# Mutating a nanobody against the anti-sigma F factor antagonist

Target, the anti-sigma F factor antagonist from Clostridiaceae: MNLEFCKKGNILIITLCGELDHNSAEEVRVRVDDRIDRDNIKKAVLDFSRVTFMDSSGIGAVLGRYKKLSNKGGMLCIAMPNKNVSRIFELAGLYKIIKNYDTVDEAVRCI

Starting binder, a 125-residue nanobody (VHH): EVQLVESGGGLVEAGGSLRLSCVASGLTSGISIMAWFRQVPGQEREFVSHILWAGGLTYYADSVKGRFTISRDNAKNAMYLQMNELKPDDTAVYYCAAGSRLSAEMLSPEGYRFWGQGTQVTVSS

In silico complex, binder last:
Amino acid sequence: MNLEFCKKGNILIITLCGELDHNSAEEVRVRVDDRIDRDNIKKAVLDFSRVTFMDSSGIGAVLGRYKKLSNKGGMLCIAMPNKNVSRIFELAGLYKIIKNYDTVDEAVRCI
Amino acid sequence: EVQLVESGGGLVEAGGSLRLSCVASGLTSGISIMAWFRQVPGQEREFVSHILWAGGLTYYADSVKGRFTISRDNAKNAMYLQMNELKPDDTAVYYCAAGSRLSAEMLSPEGYRFWGQGTQVTVSS
């Protein structure tokens, strides 16, 4: 798993590259939480455009970051999951609480 | 191996409430998702609700949304279904199910490997 961070204004864009599973979820949690805390981030976009696979540990990592930002009065959204990942998100019920966008630019504009 | 035992079924009048419980035992550390299904004789098992073991994210069939609430207690390895505003159409055998991973079949019986014996819910008019 590789993580890339970019800011657009006060919004942190977190690009996830690879497989989001039980092997990588802890790294995602540690690195994302550290960056949120260091930069006092309140709004973030998880860019899923390069995520190839995801399991239940990955959903837990996403929900944990959502809760963390919500507790700070902020928000988290998702951009560009592939069809397989998006179907898992939909059937698991994640889209009821976390918005999904077709592009990162759209996500940034709406949050 | 995982064993699932349901309880809490019974006879209730329309508009009433029941709370179902499902207790998991055995090798439960691999459970990723638990669900309730129901079955009327002569019909296939119908999805009711599921809950993810990590994070507690829930999903409901449209027919029960707003009336039923699924919940869990990880310390007791238990899942619950609070059923309010019960209707005669809710009459069925209710099954607890558990799966070891998430799949595109989360809304169908094929997504779940472990099943309880079922508990009867009867709603009279």

The site is a mostly helical surface of the target. I59, L63, I88, L91, A92 and L94 form a hydrophobic patch, with polar S56 and positively charged R87 and K96 alongside. The starting nanobody covers it with H50, L52, L57 and Y59 from CDR2 and L102, A104, M106 and L107 from CDR3, while S32 in CDR1 hydrogen bonds to target S56.

All structures and binding outcomes here are computed predictions, and none comes from an assay. Each mutant is made from the baseline, meaning the best design so far, and compared with it. Mutations are always in the nanobody, and numbering runs sequentially along each chain rather than following an antibody scheme.

## 1. I31->L

Our model suggests that I31->L has little effect on recognition of the target. Neither isoleucine nor leucine makes a lasting target contact from this CDR1 position, which probably explains why exchanging the two isomers matters so little. The baseline keeps I31.

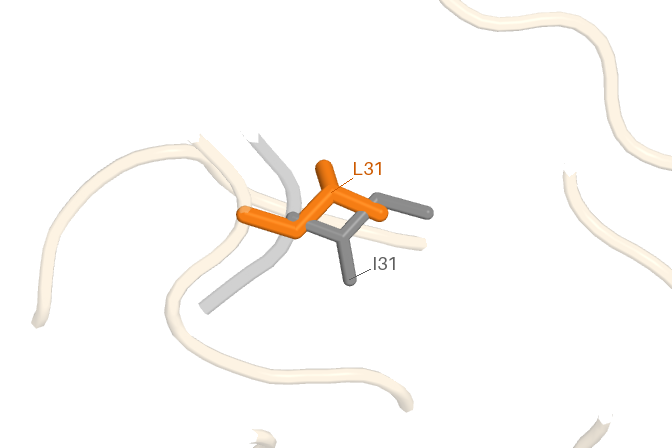
I31->L, with the old side chain in gray and the new one in orange; target residues are blue in close-ups, but none is near enough to appear here. Each close-up shows one of several predicted models, with close polar atoms joined by dashes; the description keeps to bonds found in a majority of the models.

## 2. L57->N

The L57->N mutant is predicted to bind the target far worse. L57 in CDR2 lies against target L63, A92, G93 and L94, and with asparagine there the model finds no reliable binding pose. Asparagine is roughly the size of leucine, but its amide needs hydrogen bonds to make up for the water it loses on burial. This greasy patch probably offers too little in return. L57 stays.

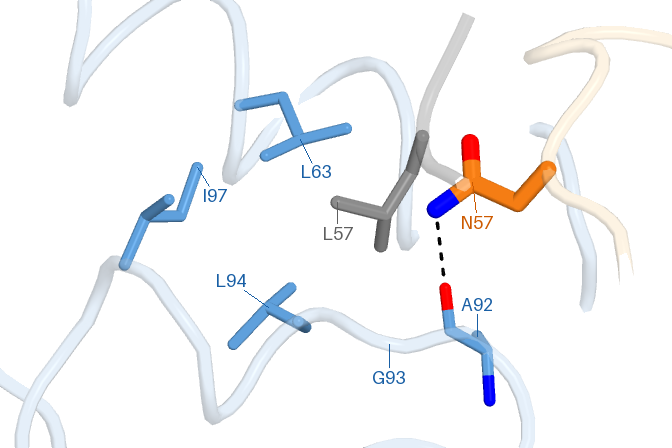
L57->N beside target L63, A92, G93, L94 and I97.

## 3. G55->S/L57->W

The G55->S/L57->W mutant is expected to bind much less avidly than the baseline. Before the change, G55 in CDR2 only grazes target L63, while L57 fits against target L63, A92, G93 and L94. The mutant cannot be placed with confidence and is dropped. Tryptophan may be too bulky for the leucine's spot, though serine could also strain the loop by replacing a flexible glycine.

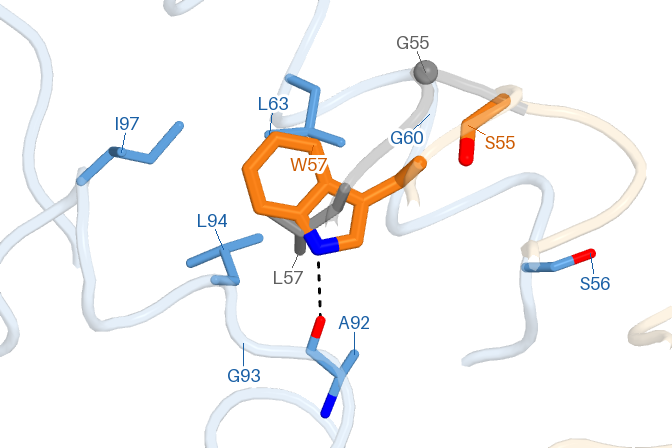
G55->S/L57->W with target S56, G60, L63, A92, G93, L94 and I97.

## 4. L52->F/L57->F/L102->T/L107->I

In simulations of the complex, L52->F/L57->F/L102->T/L107->I binds far less favorably than the baseline. These leucines cover much of the patch. In CDR2, L52 meets target I59 and A92, and L57 covers the area around target L63 and L94. In CDR3, L102 meets target S56, I59 and I88, and L107 rests on target L91.

No dependable pose emerges for the mutant. Rigid rings and beta-branched side chains could each spoil the fit, but their effects cannot be separated here. The leucines are kept.

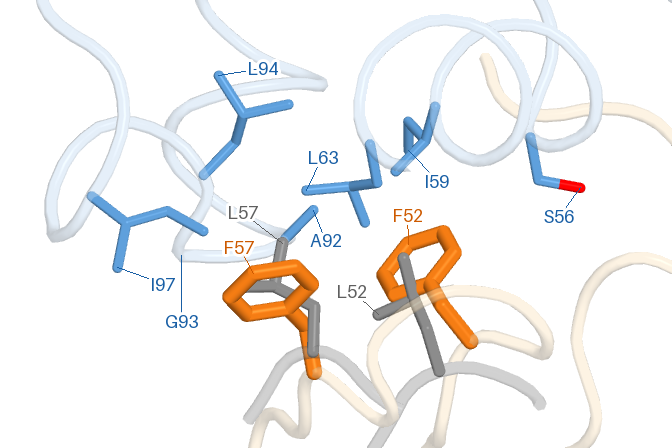
L52->F/L57->F with target S56, I59, L63, A92, G93, L94 and I97.

## 5. Y59->V

Our model suggests that Y59->V enhances recognition of the target. The CDR2 tyrosine leans on target K96, whereas valine sits against target A92. Trading contact with a mobile lysine for contact with the hydrophobic patch may give a snugger fit in this background. This mutant becomes the baseline.

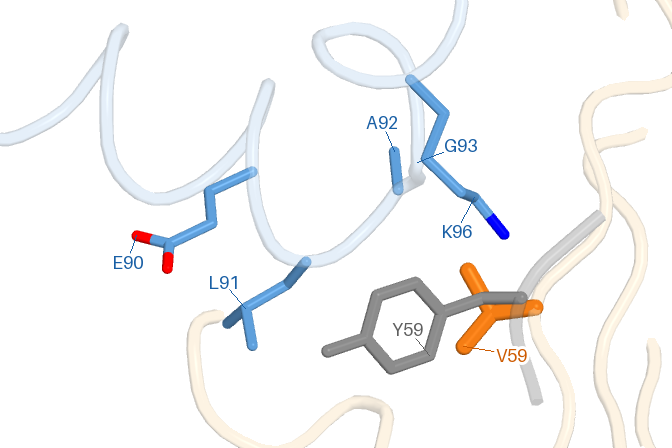
Y59->V near target E90, L91, A92, G93 and K96.

## 6. S100->R/S103->T

The S100->R/S103->T mutant is predicted to bind the target better. Both positions are in CDR3. Position 100 has no persistent target contact with either side chain, and position 103 only brushes target I88 and L91 before and after. The contacts do not explain the gain, and neither mutation can be credited alone. Both are carried forward alongside V59.

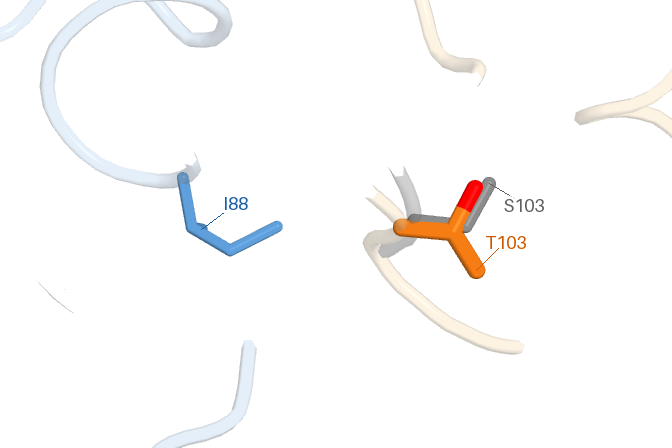
S103->T next to target I88.

## 7. G55->N

The G55->N mutant is predicted to bind less avidly than the baseline. G55 skims target L63 and K67. Asparagine makes firmer contact with target L63, but over in CDR3, nanobody L102 loses its packing against target I59. One reading is that the added side chain shifts how the nanobody sits, so a local gain costs a contact elsewhere. G55 stays.

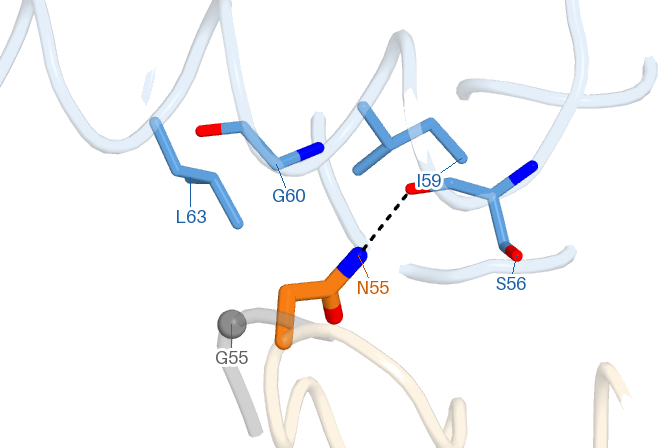
G55->N with target S56, I59, G60 and L63.

## 8. V59->K

In simulations of the complex, V59->K binds far less favorably than the baseline. In the current baseline, V59 lightly touches target L91, A92, G93 and K96, and the lysine mutant has no trustworthy pose. A positive charge beside both a hydrophobic surface and target K96 would plausibly suffer from lost hydration as well as repulsion. The baseline keeps V59.

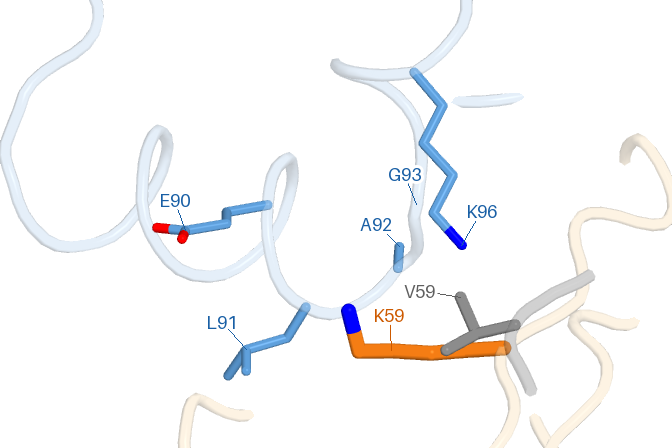
V59->K near target E90, L91, A92, G93 and K96.

## 9. S32->N/A54->W/G55->W/V59->Y

Our model suggests that S32->N/A54->W/G55->W/V59->Y hinders recognition of the target. The hydrogen bond from S32 to target S56 gives way to a glancing contact. A54 lightly touches target S56, G60 and L63, but W54 finds no steady partner. Meanwhile, W55 settles onto target G60, L63 and G64, and Y59 onto target L91, where their predecessors make only faint contacts.

The added packing may not repay the lost hydrogen bond or the strain of adjacent tryptophans in CDR2. The combination is dropped.

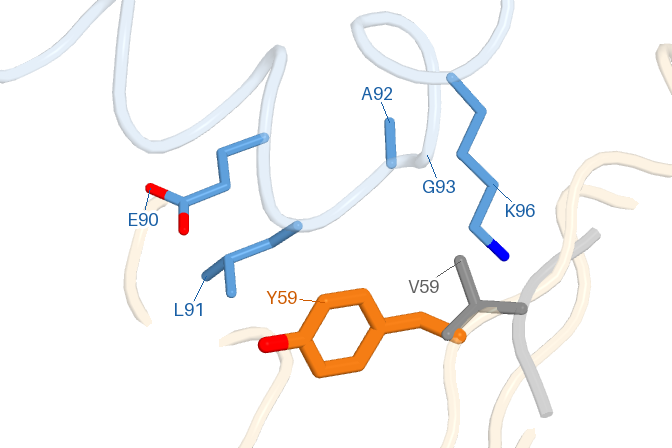
V59->Y with target E90, L91, A92, G93 and K96.

## 10. L102->G

The L102->G mutant is predicted to bind the target far worse. L102 presses against target S56 and I59, and without its side chain the model cannot settle on a pose. Glycine probably leaves a gap at the interface and also makes CDR3 floppier, raising the cost of ordering the loop on binding. L102 stays.

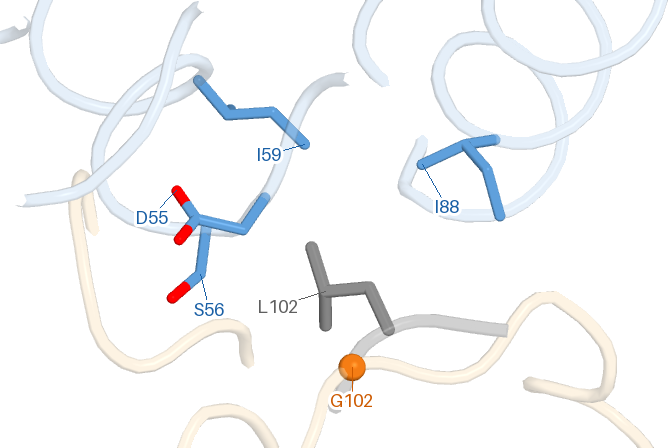
L102->G, laid onto the earlier design's pose, with target D55, S56, I59 and I88.

## 11. S32->E/G99->D/T103->S/M106->L

The S32->E/G99->D/T103->S/M106->L mutant is expected to bind much less avidly than the baseline. E32 still hydrogen bonds to target S56 and also lies against it, but brings a negative charge close to target D55. In CDR3, M106 spans target I88, L91 and A92, whereas L106 reaches only L91. Position 99 still has no steady contact, and position 103 still brushes target I88 and L91.

Charge repulsion and reduced hydrophobic coverage are both plausible causes. Nanobody V59 gains packing against target A92, but the baseline stands.

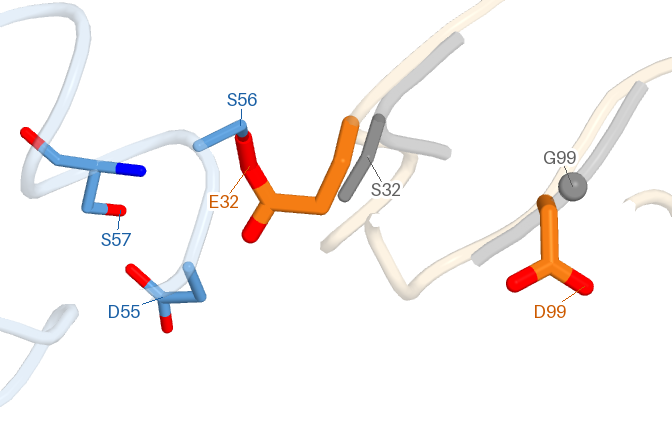
S32->E/G99->D with target D55, S56 and S57.

## 12. H50->F/A54->F

In simulations of the complex, H50->F/A54->F binds far less favorably than the baseline. H50 hydrogen bonds to the backbone of target L91 and rests on target A92, while A54 sits just within reach of target S56, G60 and L63. The mutant yields no convincing pose and is discarded. Phenylalanine cannot make histidine's hydrogen bond, and a ring at 54 may crowd the target helix, so either mutation could be responsible.

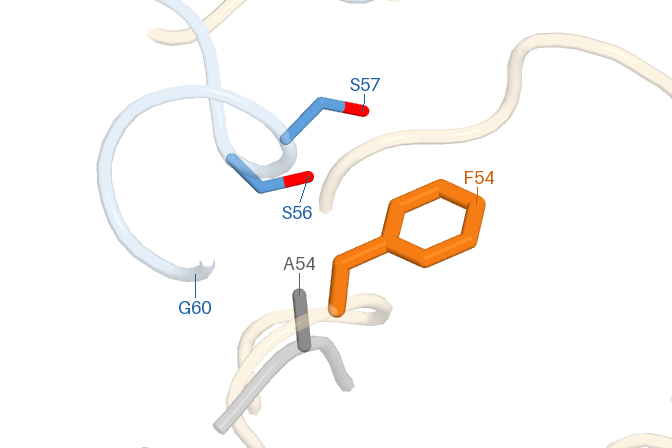
A54->F beside target S56, S57 and G60.

## 13. A54->I/V59->Y/M106->L/P109->A

Our model suggests that A54->I/V59->Y/M106->L/P109->A hinders recognition of the target. I54 only grazes target G60 and L63, much as alanine does, and Y59 firms up the contact with target L91. L106 again keeps target L91 while giving up I88 and A92. Position 109 in CDR3 has no lasting contact either way. Losing methionine's longer reach is a reasonable suspect, although this mutant does not isolate it. The baseline is unchanged.

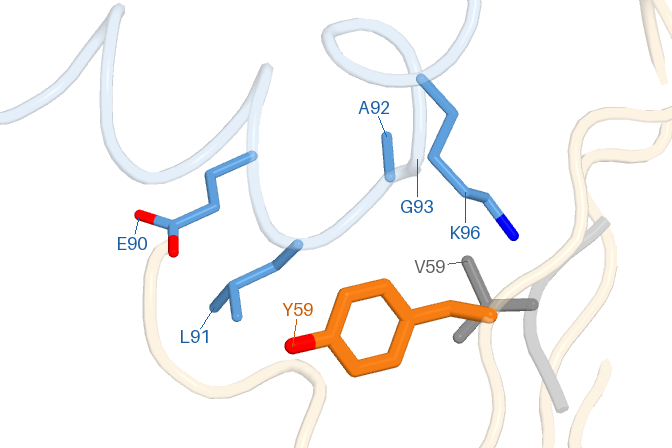
V59->Y shown against target E90, L91, A92, G93 and K96.

## 14. G55->I/L57->Q

The G55->I/L57->Q mutant is predicted to bind the target far worse. In this baseline, L57 nestles against target L63, L94 and I97, and G55 skims target L63 and K67. The model cannot dock the mutant reliably. A polar amide at 57 and a side chain at 55 each fare poorly alone in mutants 2 and 7, so both may contribute here. Neither is kept.

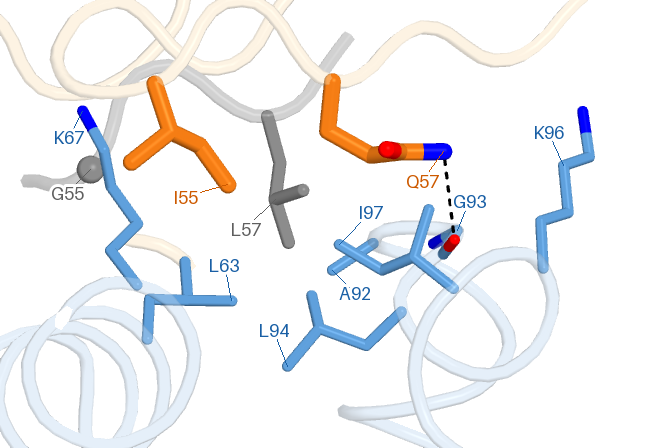
G55->I/L57->Q with target L63, K67, A92, G93, L94, K96 and I97.

## 15. L52->V/L102->H/A104->E/M106->F

The L52->V/L102->H/A104->E/M106->F mutant is expected to bind much less avidly than the baseline. Together, L52, L102 and M106 cover target S56, I59, I88, L91 and A92, while A104 lightly touches target R87, I88 and L91. Glutamate could in principle pair with target R87, but there is no credible pose to show it. Shortening 52, making 102 polar and stiffening 106 may simply disturb too much packing. The set is dropped.

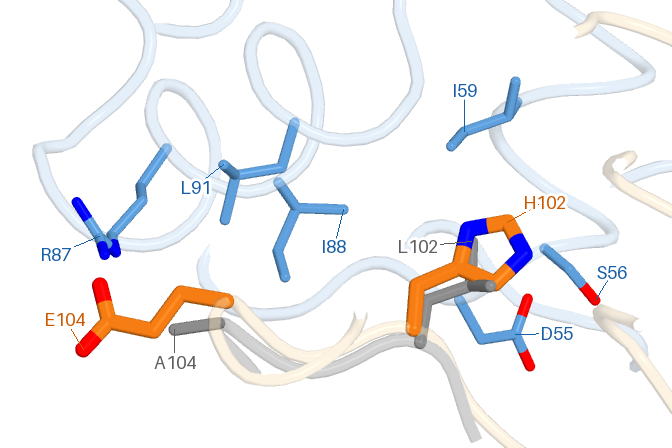
L102->H/A104->E, laid onto the earlier design's pose, with target D55, S56, I59, R87, I88 and L91.

## 16. M106->W

In simulations of the complex, M106->W binds far less favorably than the baseline. Methionine drapes over target I88, L91 and A92, whereas the tryptophan mutant has no well-defined placement. Both side chains are hydrophobic, which points to shape: a slim, flexible chain can probably follow this surface where a broad, rigid indole cannot. M106 stays.

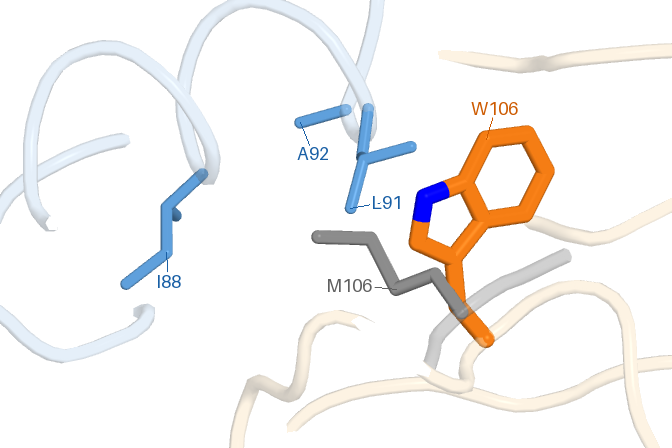
M106->W beside target I88, L91 and A92.

## 17. W53->T/V59->Y/A104->T/E110->S

Our model suggests that W53->T/V59->Y/A104->T/E110->S enhances recognition of the target. Light contacts become firmer as Y59 settles on target L91 and T104 on target R87, and nanobody L57 regains target A92. Position 53 in CDR2 and position 110 in CDR3 have no steady target contact before or after.

Tyrosine now has a different partner than in the starting design, where it leans on target K96, so its value may depend on context. It also reaches target L91 in mutants 9 and 13, which both lose ground, so the credit belongs to the combination. The whole set enters the baseline.

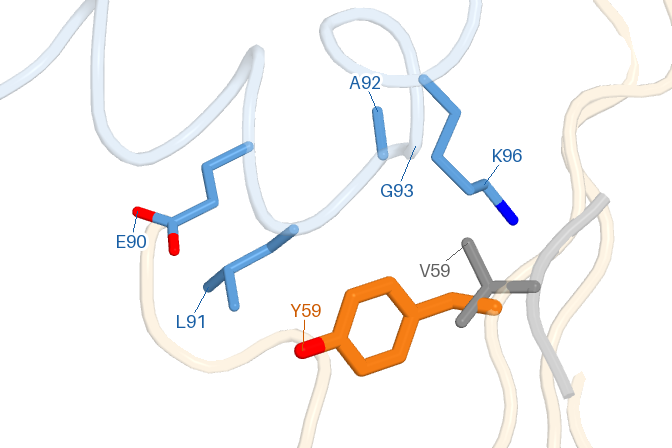
V59->Y alongside target E90, L91, A92, G93 and K96.

## 18. L107->M

The L107->M mutant is predicted to bind the target worse. Both CDR3 side chains rest on target L91, so the contacts do not account for the difference. Methionine may pay more to hold its flexible chain still without gaining a new partner. L107 stays.

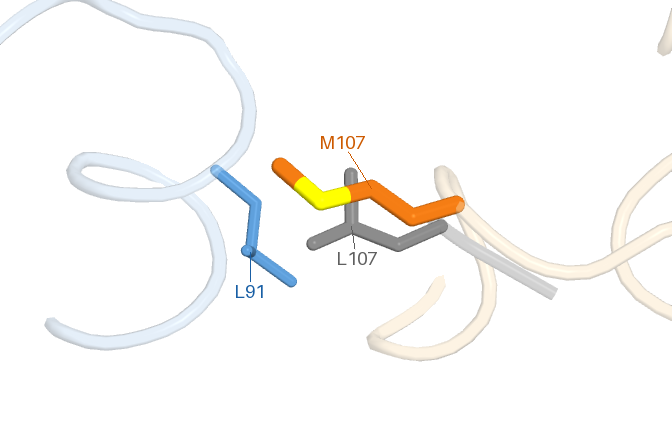
L107->M next to target L91.

## 19. L57->V

The L57->V mutant is predicted to bind less avidly than the baseline. Valine keeps leucine's contacts with target L63, G93 and L94 but trades target A92 for I97. The loss is milder than with asparagine in an earlier baseline, suggesting that a compact nonpolar side chain preserves the pose while leucine's extra length improves the fit. L57 stays.

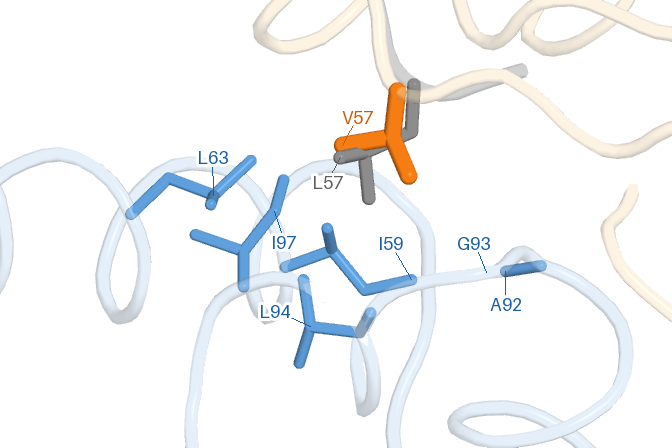
L57->V with target I59, L63, A92, G93, L94 and I97.

## The final design

The best design overall is mutant 17: EVQLVESGGGLVEAGGSLRLSCVASGLTSGISIMAWFRQVPGQEREFVSHILTAGGLTYYADSVKGRFTISRDNAKNAMYLQMNELKPDDTAVYYCAAGRRLTTEMLSPSGYRFWGQGTQVTVSS

It differs from the start by W53->T/S100->R/S103->T/A104->T/E110->S, with position 59 back at tyrosine. It is predicted to bind far better than the starting nanobody, and confidence in its modelled interface is moderate.

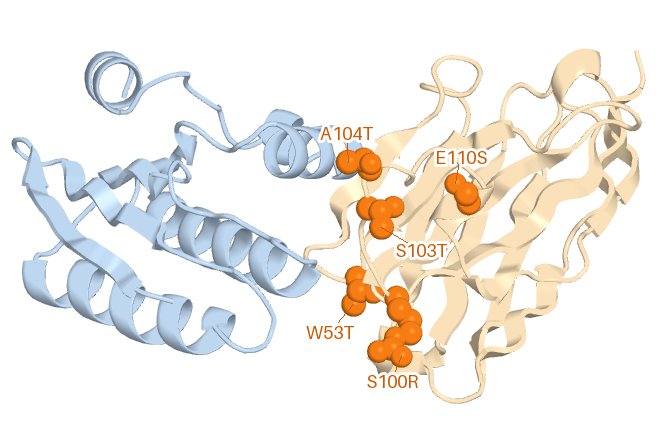
The final complex, with the target in pale blue, the nanobody in pale orange and side chains that differ from the start as orange spheres.

## What this target wants from a binder

The predictions favor medium-sized, nonaromatic hydrophobic side chains across the patch. From CDR2, L52 covers target I59 and A92, and L57 covers target L63, A92, G93 and L94. From CDR3, L102 meets target S56 and I59, M106 meets target I88 and L91, and L107 also rests on target L91. Single mutations support the choices at 57, 102, 106 and 107, while L52 is only ever changed in combination.

Around that core, the favored design has a hydrogen bond from H50 to the backbone of target L91, a backbone hydrogen bond linking nanobody T58 with target K96, and T104 against target R87. Position 59 suits an uncharged side chain that can pack, valine or tyrosine depending on the background. Nanobody T53, R100, T103 and S110 arrive in favorable combinations but make little or no contact, so their individual value is unknown.

The predictions argue against a polar or shorter side chain at 57, glycine at 102, tryptophan at 106, methionine at 107 and lysine at 59. They also favor leaving nanobody G55 alone. With less certainty, since the evidence comes from combined mutations, they suggest keeping the H50 hydrogen bond, keeping negative charge away from target D55, and not swapping the core leucines for aromatic rings.